Q: The target is a PKD domain-containing protein from Microbacterium.

Target sequence: MSLLPQATIADVASFAPQPAALSSQPAGFAVAGLPVDFEIAAPQHIAAGTLFELPVTVRFTAEDVVIAPGDGSTLSVAGNARTPASHVYRSRGRFVATATVRYRAEVDLGRGWRPVAGLLDIPTAGYPIEVLEARGTLVDRACNEPPSGPGC

Starting binder: GVTLYPGPLPEEARQGRYFEVDMIGADQTEETADKVWLVLDDDDELVKAFFSNPELWRAFSEEYVRLLEEMMKAQQ

This is the structural model for those sequences.
């Protein structure tokens, strides 16, 4: 009895897309206490080649995206989400945000698409963000004369 | 309105009301922070609203970040 082996995530990993790019609005900067919107594009990826000595087509579809802003938080969005992921940093600092796209895979060995069990995790490159703090003081001509008090 | 000055405040603007903002970067302290100035009209209600309204405070901070982005593009 000769049954073809079931393709695993490991079998198809070499067909995977290049890592997606993580970006933000505002780009590369944030103000503590104000939201920053993370953006990532992970379109369906189709590749052809050979698996088990047979011609194969493999397609990868983003199931979800997990974003780590670098401050200990974690955000998760669906792979087909059209809304940016919003995050608020709490203090100033230099952070490196990363994301991981979790792909589901399907293979076609000549008889139609078949799912591959499991997900393939592909991390983005680090995305540096500098978070600033803004602290304001009102200055009024009358308050500039001694003695100046709080609330001016 | 409101005018943002990322550089030294002009002499005539110093004779009025302005909001002095410390923009404290990752490697800075309050003492080494970059300063920007927000010149306010002679409208006391606008000044009061700015102090008590987080949406105006947010709009100012977003404009400053936008300015930084424009400066970085100009350096390319």
């Amino acid at each position: 009895m000769s049954l073809l082996p079931q393709a695993t995530i490991a079998d198809v990993a070499s067909f995977a897309p290049q890592p997606a790019a993580l970006s933000s609005q505002p780009a590369g900067f944030a103000v503590a206490g104000l939201p920053v919107d993370f953006e990532i594009a992970a379109p369906q990826h189709i590749a052809a080649g050979t698996l088990f000595e047979l011609p194969v087509t493999v397609r990868f579809t983003a199931e979800d995206v997990v974003i780590a802003p670098g401050d200990g938080s974690t955000l998760s969005v669906a792979g087909n989400a059209r809304t940016p992921a919003s995050h608020v940093y709490r203090s100033r600092g230099r952070f490196v945000a990363t994301a991981t796209v979790r792909y589901r895979a399907e293979v076609d060995l000549g008889r139609g698409w078949r799912p591959v069990a499991g997900l393939l995790d592909i991390p983005t490159a680090g995305y540096p963000i500098e978070v600033l703090e803004a602290r304001g003081t009102l200055v009024d001509r009358a308050c500039n004369e001694p003695p100046s008090g709080p609330g001016c | 309105g409101v005018t943002l000055y990322p550089g030294p405040l002009p002499e005539e603007a110093r004779q009025g009301r302005y909001f002095e903002v410390d923009m404290i970067g990752a490697d800075q302290t309050e003492e080494t922070a970059d300063k920007v100035w927000l010149v306010l009209d002679d409208d006391d209600e606008l000044v009061k609203a700015f102090f008590s309204n987080p949406e105006l405070w947010r709009a100012f901070s977003e404009e400053y970040v936008r300015l930084l982005e424009e400066m970085m593009k100009a350096q390319q």

A: Every structure and binding effect described here is predicted by computation, not measured.

Q: What do the binder mutations p.Arg17Gln, p.Glu20Asp and p.Ala26Tyr do together? On the target, Arg17 forms a salt bridge with Asp140, Glu20 pairs backbones with Thr137, and Ala26 sits against Gly93, Arg94 and Glu130.

A: The variant ranks far lower, with no reliable pose. The lost charge pair or a tyrosine crowding alanine's space could be responsible.

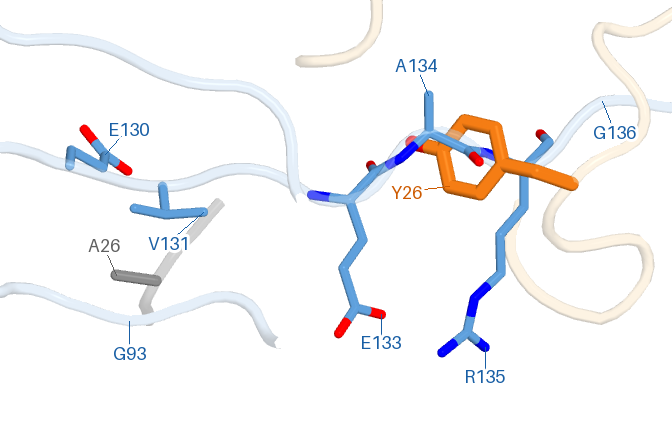
The p.Ala26Tyr mutation overlaid on the parent pose near target Gly93 and Glu130, with the old side chain gray, the new orange and target residues blue. Dashes in these pictures mark polar contacts in a single prediction; the text goes by what most predictions agree on, which may be fewer bonds.

Q: And p.Gln28Trp alone? This loop residue's backbone hydrogen-bonds to target Arg92.

A: Binding is much less likely, by the model, and no convincing complex forms. The bulky ring may disturb the loop's shape.

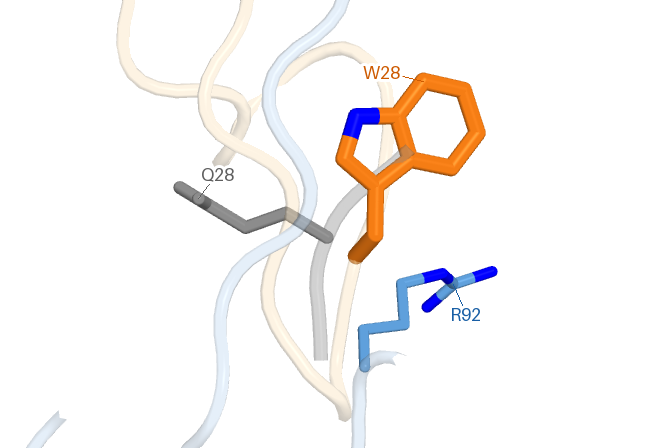
The p.Gln28Trp mutation beside target Arg92.

Q: What about p.Asp22Asn, p.Val65Ala and p.Glu69Leu? Asp22 pairs backbones with target Arg135. On a binder helix, Val65 touches target Pro26 and Phe29, and Glu69 hydrogen-bonds to target Ala27.

A: The rank barely moves, so the parent sequence stays. Asn22 keeps the pairing, Ala65 meets target Leu34, and Leu69 covers target Pro26, Phe29 and Val31. Binder Leu68 leaves Phe29, so gains and losses may cancel.

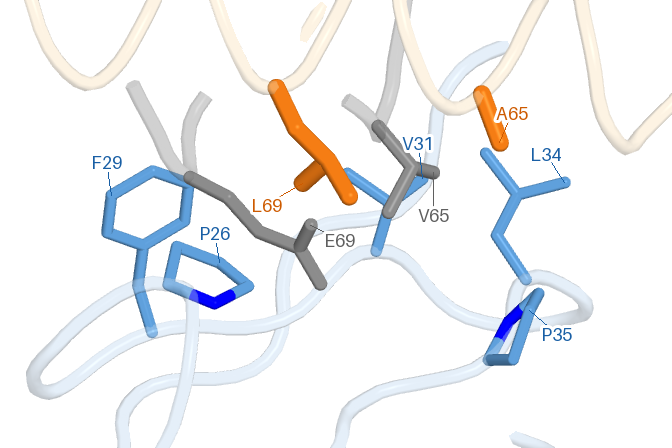
The p.Glu69Leu and p.Val65Ala mutations near target Pro26, Phe29 and Leu34, with the old binder overlaid on the new pose.

Q: How do p.Arg17Leu, p.Val21Asn and p.Met72Val fare? The old residues contact target Asp140, Ala134 and Phe29, respectively.

A: They rank far lower, without a trustworthy pose. Removing a salt bridge, making a nonpolar contact polar and shortening another could each contribute.

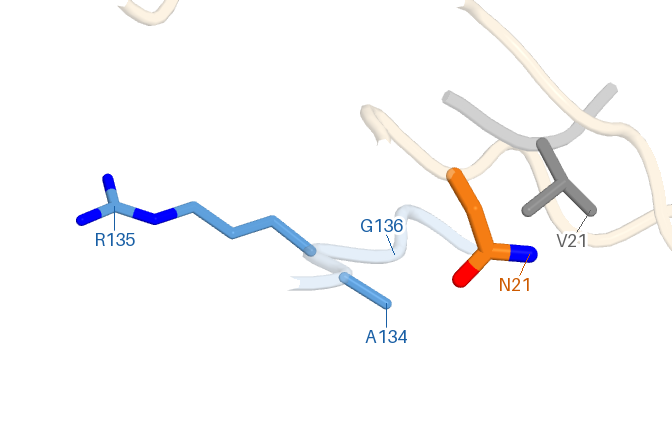
The p.Val21Asn mutation near target Ala134, Arg135 and Gly136.

Q: What if p.Glu20Arg joins p.Glu69Ile, at the residues bonded to target Thr137 and Ala27?

A: The rank is about the same, and neither is kept. In a shifted pose, Arg20 retains the backbone pairing and reaches target Gly151, while Ile69 makes no lasting contact. Glu69's hydrogen bond seems dispensable.

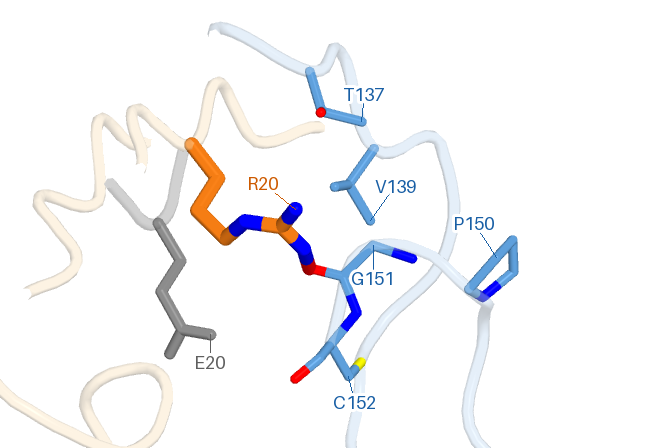
The p.Glu20Arg mutation near target Thr137 and Gly151.

Q: And p.Asp22Leu with p.Glu62Phe? Asp22 pairs with target Arg135, while Glu62 has no steady partner.

A: By the model, binding is about equally likely, and the parent sequence stands. Phe62 finds no partner either. Leu22 keeps the pairing, presumably because it needs only main-chain atoms.

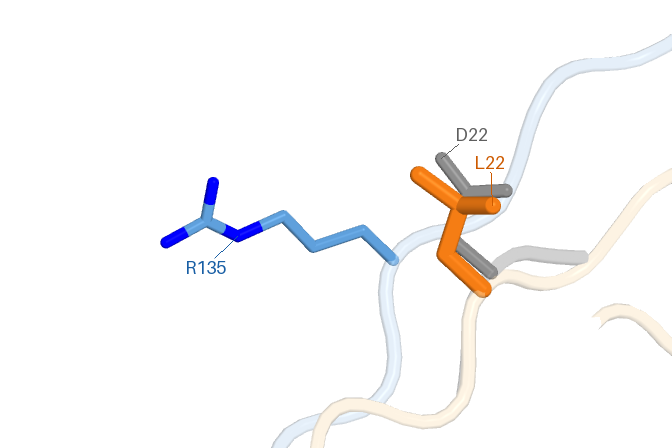
The p.Asp22Leu mutation beside target Arg135.

Q: What comes of p.Thr3Val, p.Ala26Glu and p.Glu69Tyr? Thr3 has no stable contact, Ala26 lies against target Gly93, Arg94 and Glu130, and Glu69 bonds to target Ala27.

A: This variant ranks higher and becomes the parent sequence. Val3 stays out of contact, and Glu26 forms a salt bridge with target Arg94. Tyr69 spreads over target Pro26, Phe29, Ala30, Val31, Leu34 and Pro35, hydrogen-bonding to Pro35's backbone. A ring with a polar tip plausibly suits that nonpolar patch, though its contribution is not isolated.

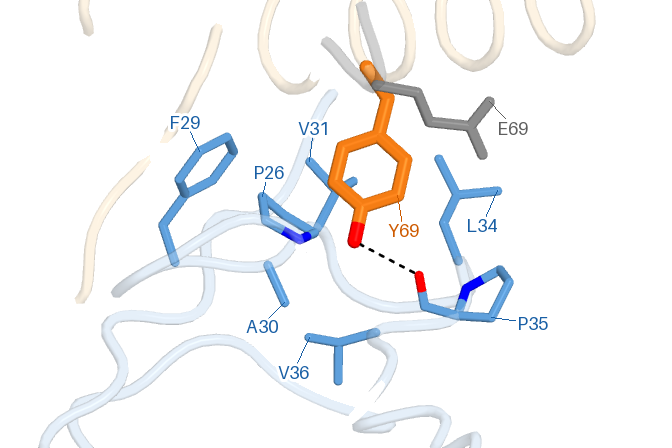
The p.Glu69Tyr mutation near target Phe29, Val31 and Pro35, with the old binder overlaid on the new pose.

Q: What about p.Met23Arg and p.Gln76Met? Met23 rests on target Leu132 and Ala134. Gln76 touches target Pro26 and hydrogen-bonds to Ala27.

A: The rank falls steeply, and the binder's placement is uncertain. Putting a charge against nonpolar residues is a likely cost, and the lost hydrogen bond may add to it.

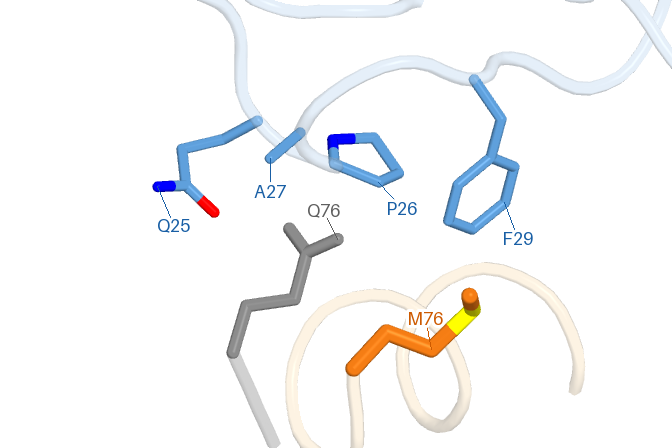
The p.Gln76Met mutation near target Pro26 and Ala27.

Q: And p.Gln15Arg, p.Val21Phe and p.Lys73Arg? On the target, Gln15 grazes Arg141, Val21 here only brushes Ala134 through Gly136, and Lys73 touches Pro26.

A: These rank lower. Arg15 grazes target Ala142, Arg73 gains a salt bridge with target Asp37, and Phe21 meets target Gly136. However, binder Phe19 loses Gly136 and Thr137, perhaps displaced by the new ring.

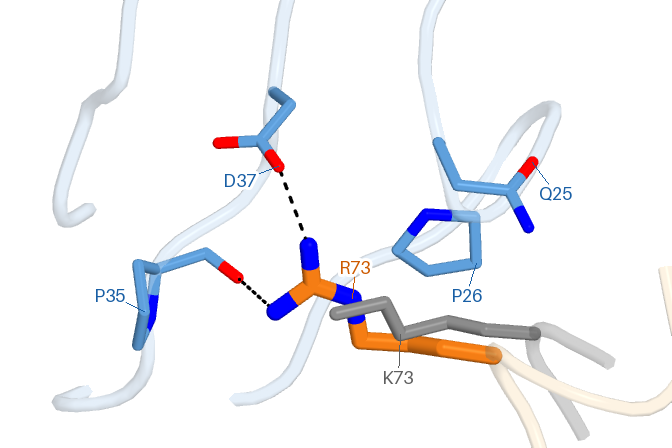
The p.Lys73Arg mutation near target Pro26 and Asp37.

Q: How about p.Phe19Ile, p.Glu26Gln and p.Tyr69Gln? Phe19 lies on target Gly136 and Thr137, Glu26 bridges to target Arg94, and Tyr69 covers the nonpolar patch.

A: The model makes binding less likely. Ile19 keeps only Gly136, Gln26 loses the bridge, and Gln69 hardly reaches target Phe29. Reduced nonpolar coverage is a plausible cause.

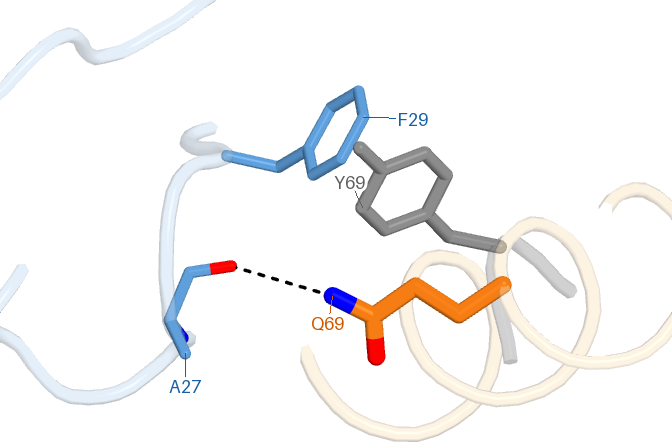
The p.Tyr69Gln mutation near target Ala27 and Phe29, with the old binder overlaid on the new pose.

Q: What do p.Asp22Lys and p.Arg66Glu do? Asp22 pairs with target Arg135, and Arg66 skims target Leu34.

A: The pair ranks higher and is carried into the parent sequence. Lys22 keeps the backbone bond, Glu66 settles against Leu34, and binder Phe51 reaches target Val139. Neither new charge forms a salt bridge with the target, so the contacts explain little.

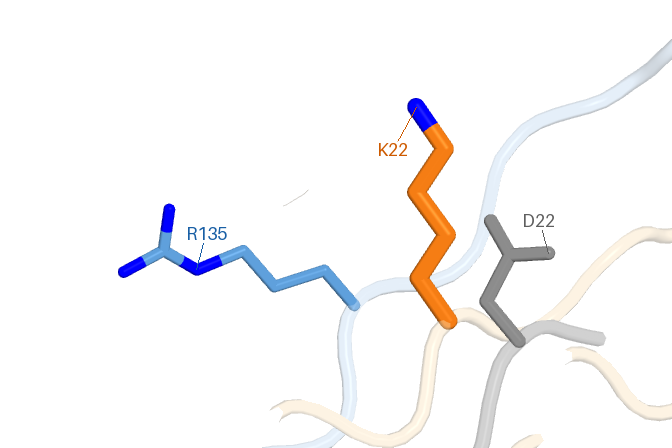
The p.Asp22Lys mutation beside target Arg135.

Q: And p.Glu66Asp with p.Met72Phe, where the old residues lean on target Leu34 and Phe29?

A: That variant ranks far lower. Asp66 loses contact, Phe72 moves to target Leu132, and binder Phe51 and Trp57 give up contacts along target Leu138 through Asp140. The helices probably sit less well.

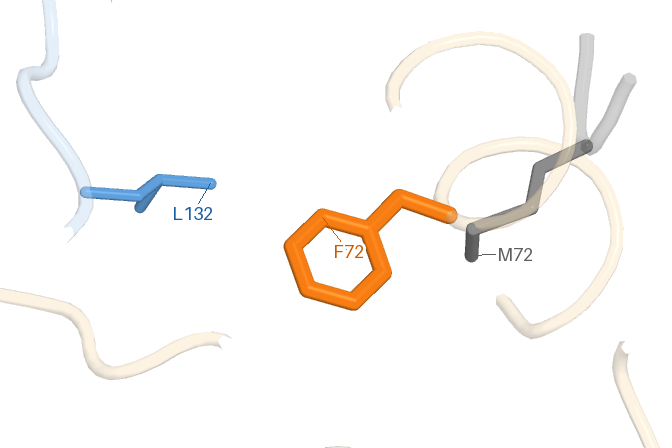
The p.Met72Phe mutation near target Leu132, with the old binder overlaid on the new pose.

Q: What happens with p.Val21Ala and p.Trp57Gln? The old side chains touch target Ala134 and Leu138.

A: Predicted binding becomes much less likely, with no dependable pose. Both mutations remove hydrophobic bulk, which may support the binder's fold as well as the interface.

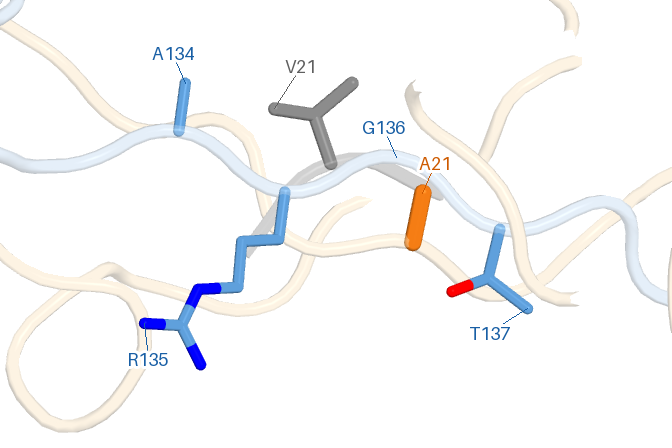
The p.Val21Ala mutation overlaid on the parent pose near target Ala134 and Gly136.

Q: And p.Gln15Ile with p.Glu26Arg? Gln15 grazes target Arg141, and Glu26 bridges to target Arg94.

A: The rank is essentially unchanged, and the parent sequence remains. Ile15 still only grazes, while Arg26 touches target Gly93 and puts a like charge near Arg94. That salt bridge therefore appears nonessential.

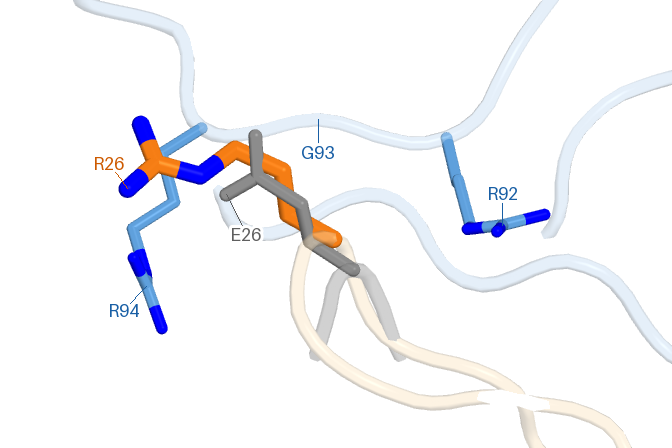
The p.Glu26Arg mutation near target Gly93 and Arg94.

Q: What about p.Gln28Asp, p.Tyr69Leu and p.Gln76Trp? On the target, Gln28 now just brushes Arg92, Tyr69 covers the patch around Phe29, and Gln76 contacts Pro26 and Ala27.

A: They rank much lower, and no pose is convincing. Leucine lacks tyrosine's breadth and hydroxyl, but an earlier variant tolerated it, so the other mutations may matter too.

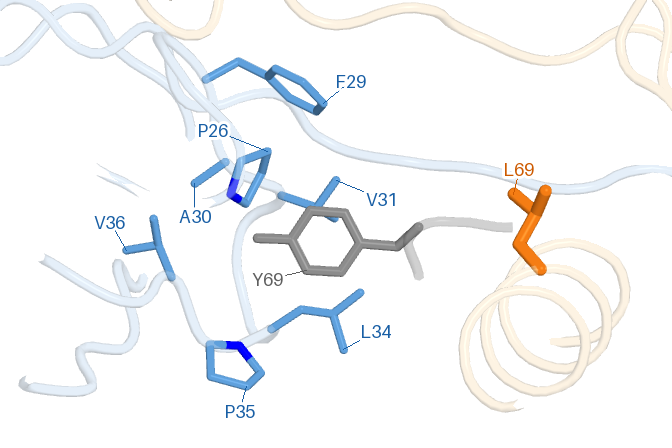
The p.Tyr69Leu mutation overlaid on the parent pose near target Phe29, Val31 and Pro35.

Q: How do p.Glu20Phe and p.Glu66Met fare? Glu20 pairs with target Thr137, and Glu66 rests on target Leu34.

A: Binding is far less likely, by the model. Phe20 keeps the pairing and adds packing on target Thr137, Val139 and Pro150, but Met66 scarcely reaches Leu34. Binder Gly16 also loses its backbone bond to target Arg141, which may outweigh the added packing.

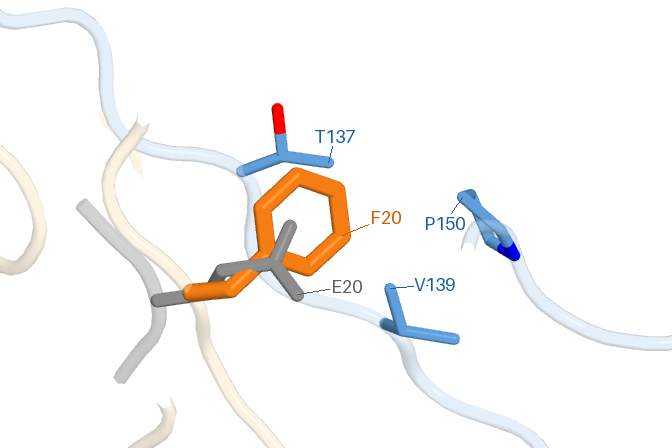
The p.Glu20Phe mutation near target Thr137, Val139 and Pro150.

Q: And p.Leu67Gln alone, at a helix position with no steady target contact?

A: It ranks far higher and joins the parent sequence. The pose shifts: Gln67 lies against target Leu34 and Pro35, binder Phe60 gains target Pro26 and Val31, and binder Arg14 bonds to target Arg141. Binder Phe51 leaves target Leu138 and Val139. Losing the leucine may let the helices repack into a better fit.

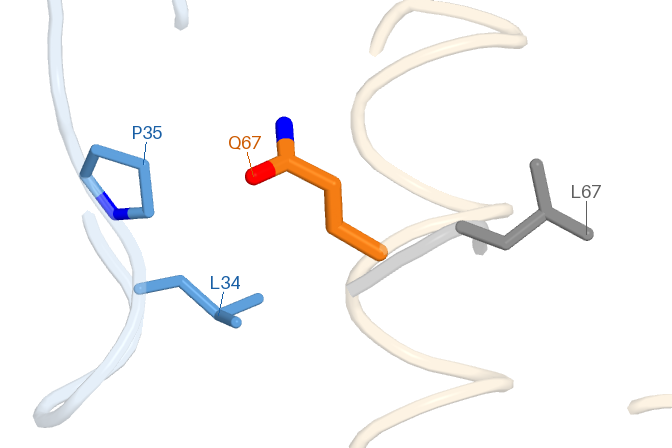
The p.Leu67Gln mutation beside target Leu34 and Pro35.

Q: What about p.Arg17Phe, p.Glu20Arg and p.Glu30Asp? Arg17 and Glu30 form salt bridges with target Asp140 and Arg135, and Glu20 pairs with target Thr137.

A: The variant ranks far lower and cannot be placed reliably. Arg20 was tolerated earlier, so suspicion falls on removing one bridge and shortening a partner in the other.

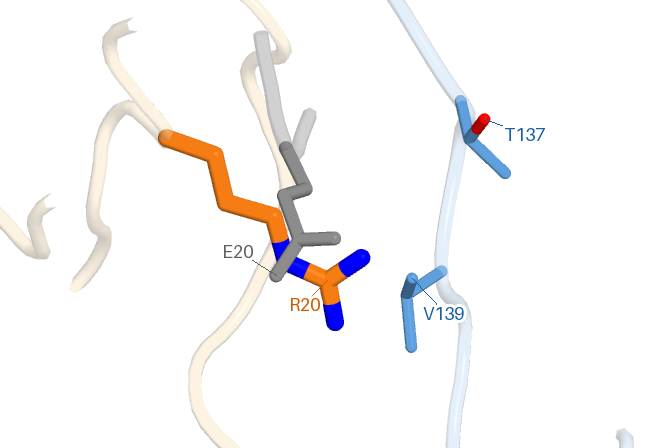
The p.Glu20Arg mutation overlaid on the parent pose near target Thr137 and Val139.

Q: And p.Met23Leu with p.Phe60Tyr? Met23 touches target Leu132 and Ala134, and Phe60 touches target Pro26 and Val31.

A: The rank drops sharply. Leu23 keeps its contacts, but Tyr60 moves to target Phe29, and binder Arg14 loses its bond to target Arg141. The added hydroxyl may fit poorly at phenylalanine's site.

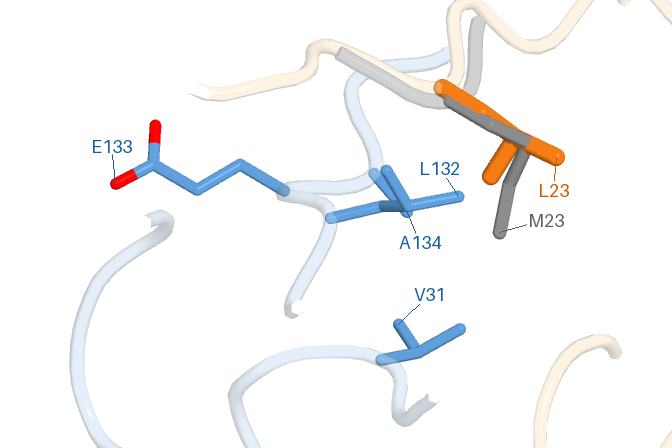
The p.Met23Leu mutation near target Leu132 and Ala134.

Q: Which design ranks highest overall?

A: The one carrying p.Thr3Val, p.Asp22Lys, p.Ala26Glu, p.Arg66Glu, p.Leu67Gln and p.Glu69Tyr, which ranks far above the start and has a confidently predicted interface.

Final binder: GVVLYPGPLPEEARQGRYFEVKMIGEDQTEETADKVWLVLDDDDELVKAFFSNPELWRAFSEEYVEQLYEMMKAQQ

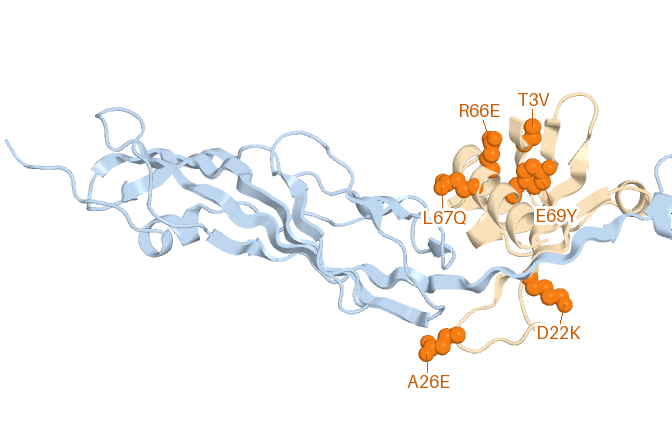
The whole final complex, with the target pale blue, the binder pale orange and side chains differing from the start as orange spheres.

Q: What does this target want from a binder?

A: The predictions favor a strand, binder residues 16 to 24, pairing backbones with target Glu133 through Arg141. Position 22 accepts varied side chains, while Phe19, Val21 and Met23 supply nonpolar packing. Binder Arg17 faces target Asp140, and binder Glu26, Asp27 and Glu30 meet target Arg94 and Arg135, though the charge at 26 looks optional.

They also favor hydrophobic cover for target Pro26, Phe29, Val31 and Leu34. In the final pose, this comes from binder Leu56, Phe60, Tyr64 and Met71, with Gln67 alongside, while Tyr69 no longer makes steady contact.

The model disfavors tryptophan at binder position 28. Every variant replacing Arg17, Val21, Met23 or Met72 also ranks lower, though always alongside other mutations, so the predictions favor leaving those binder residues intact.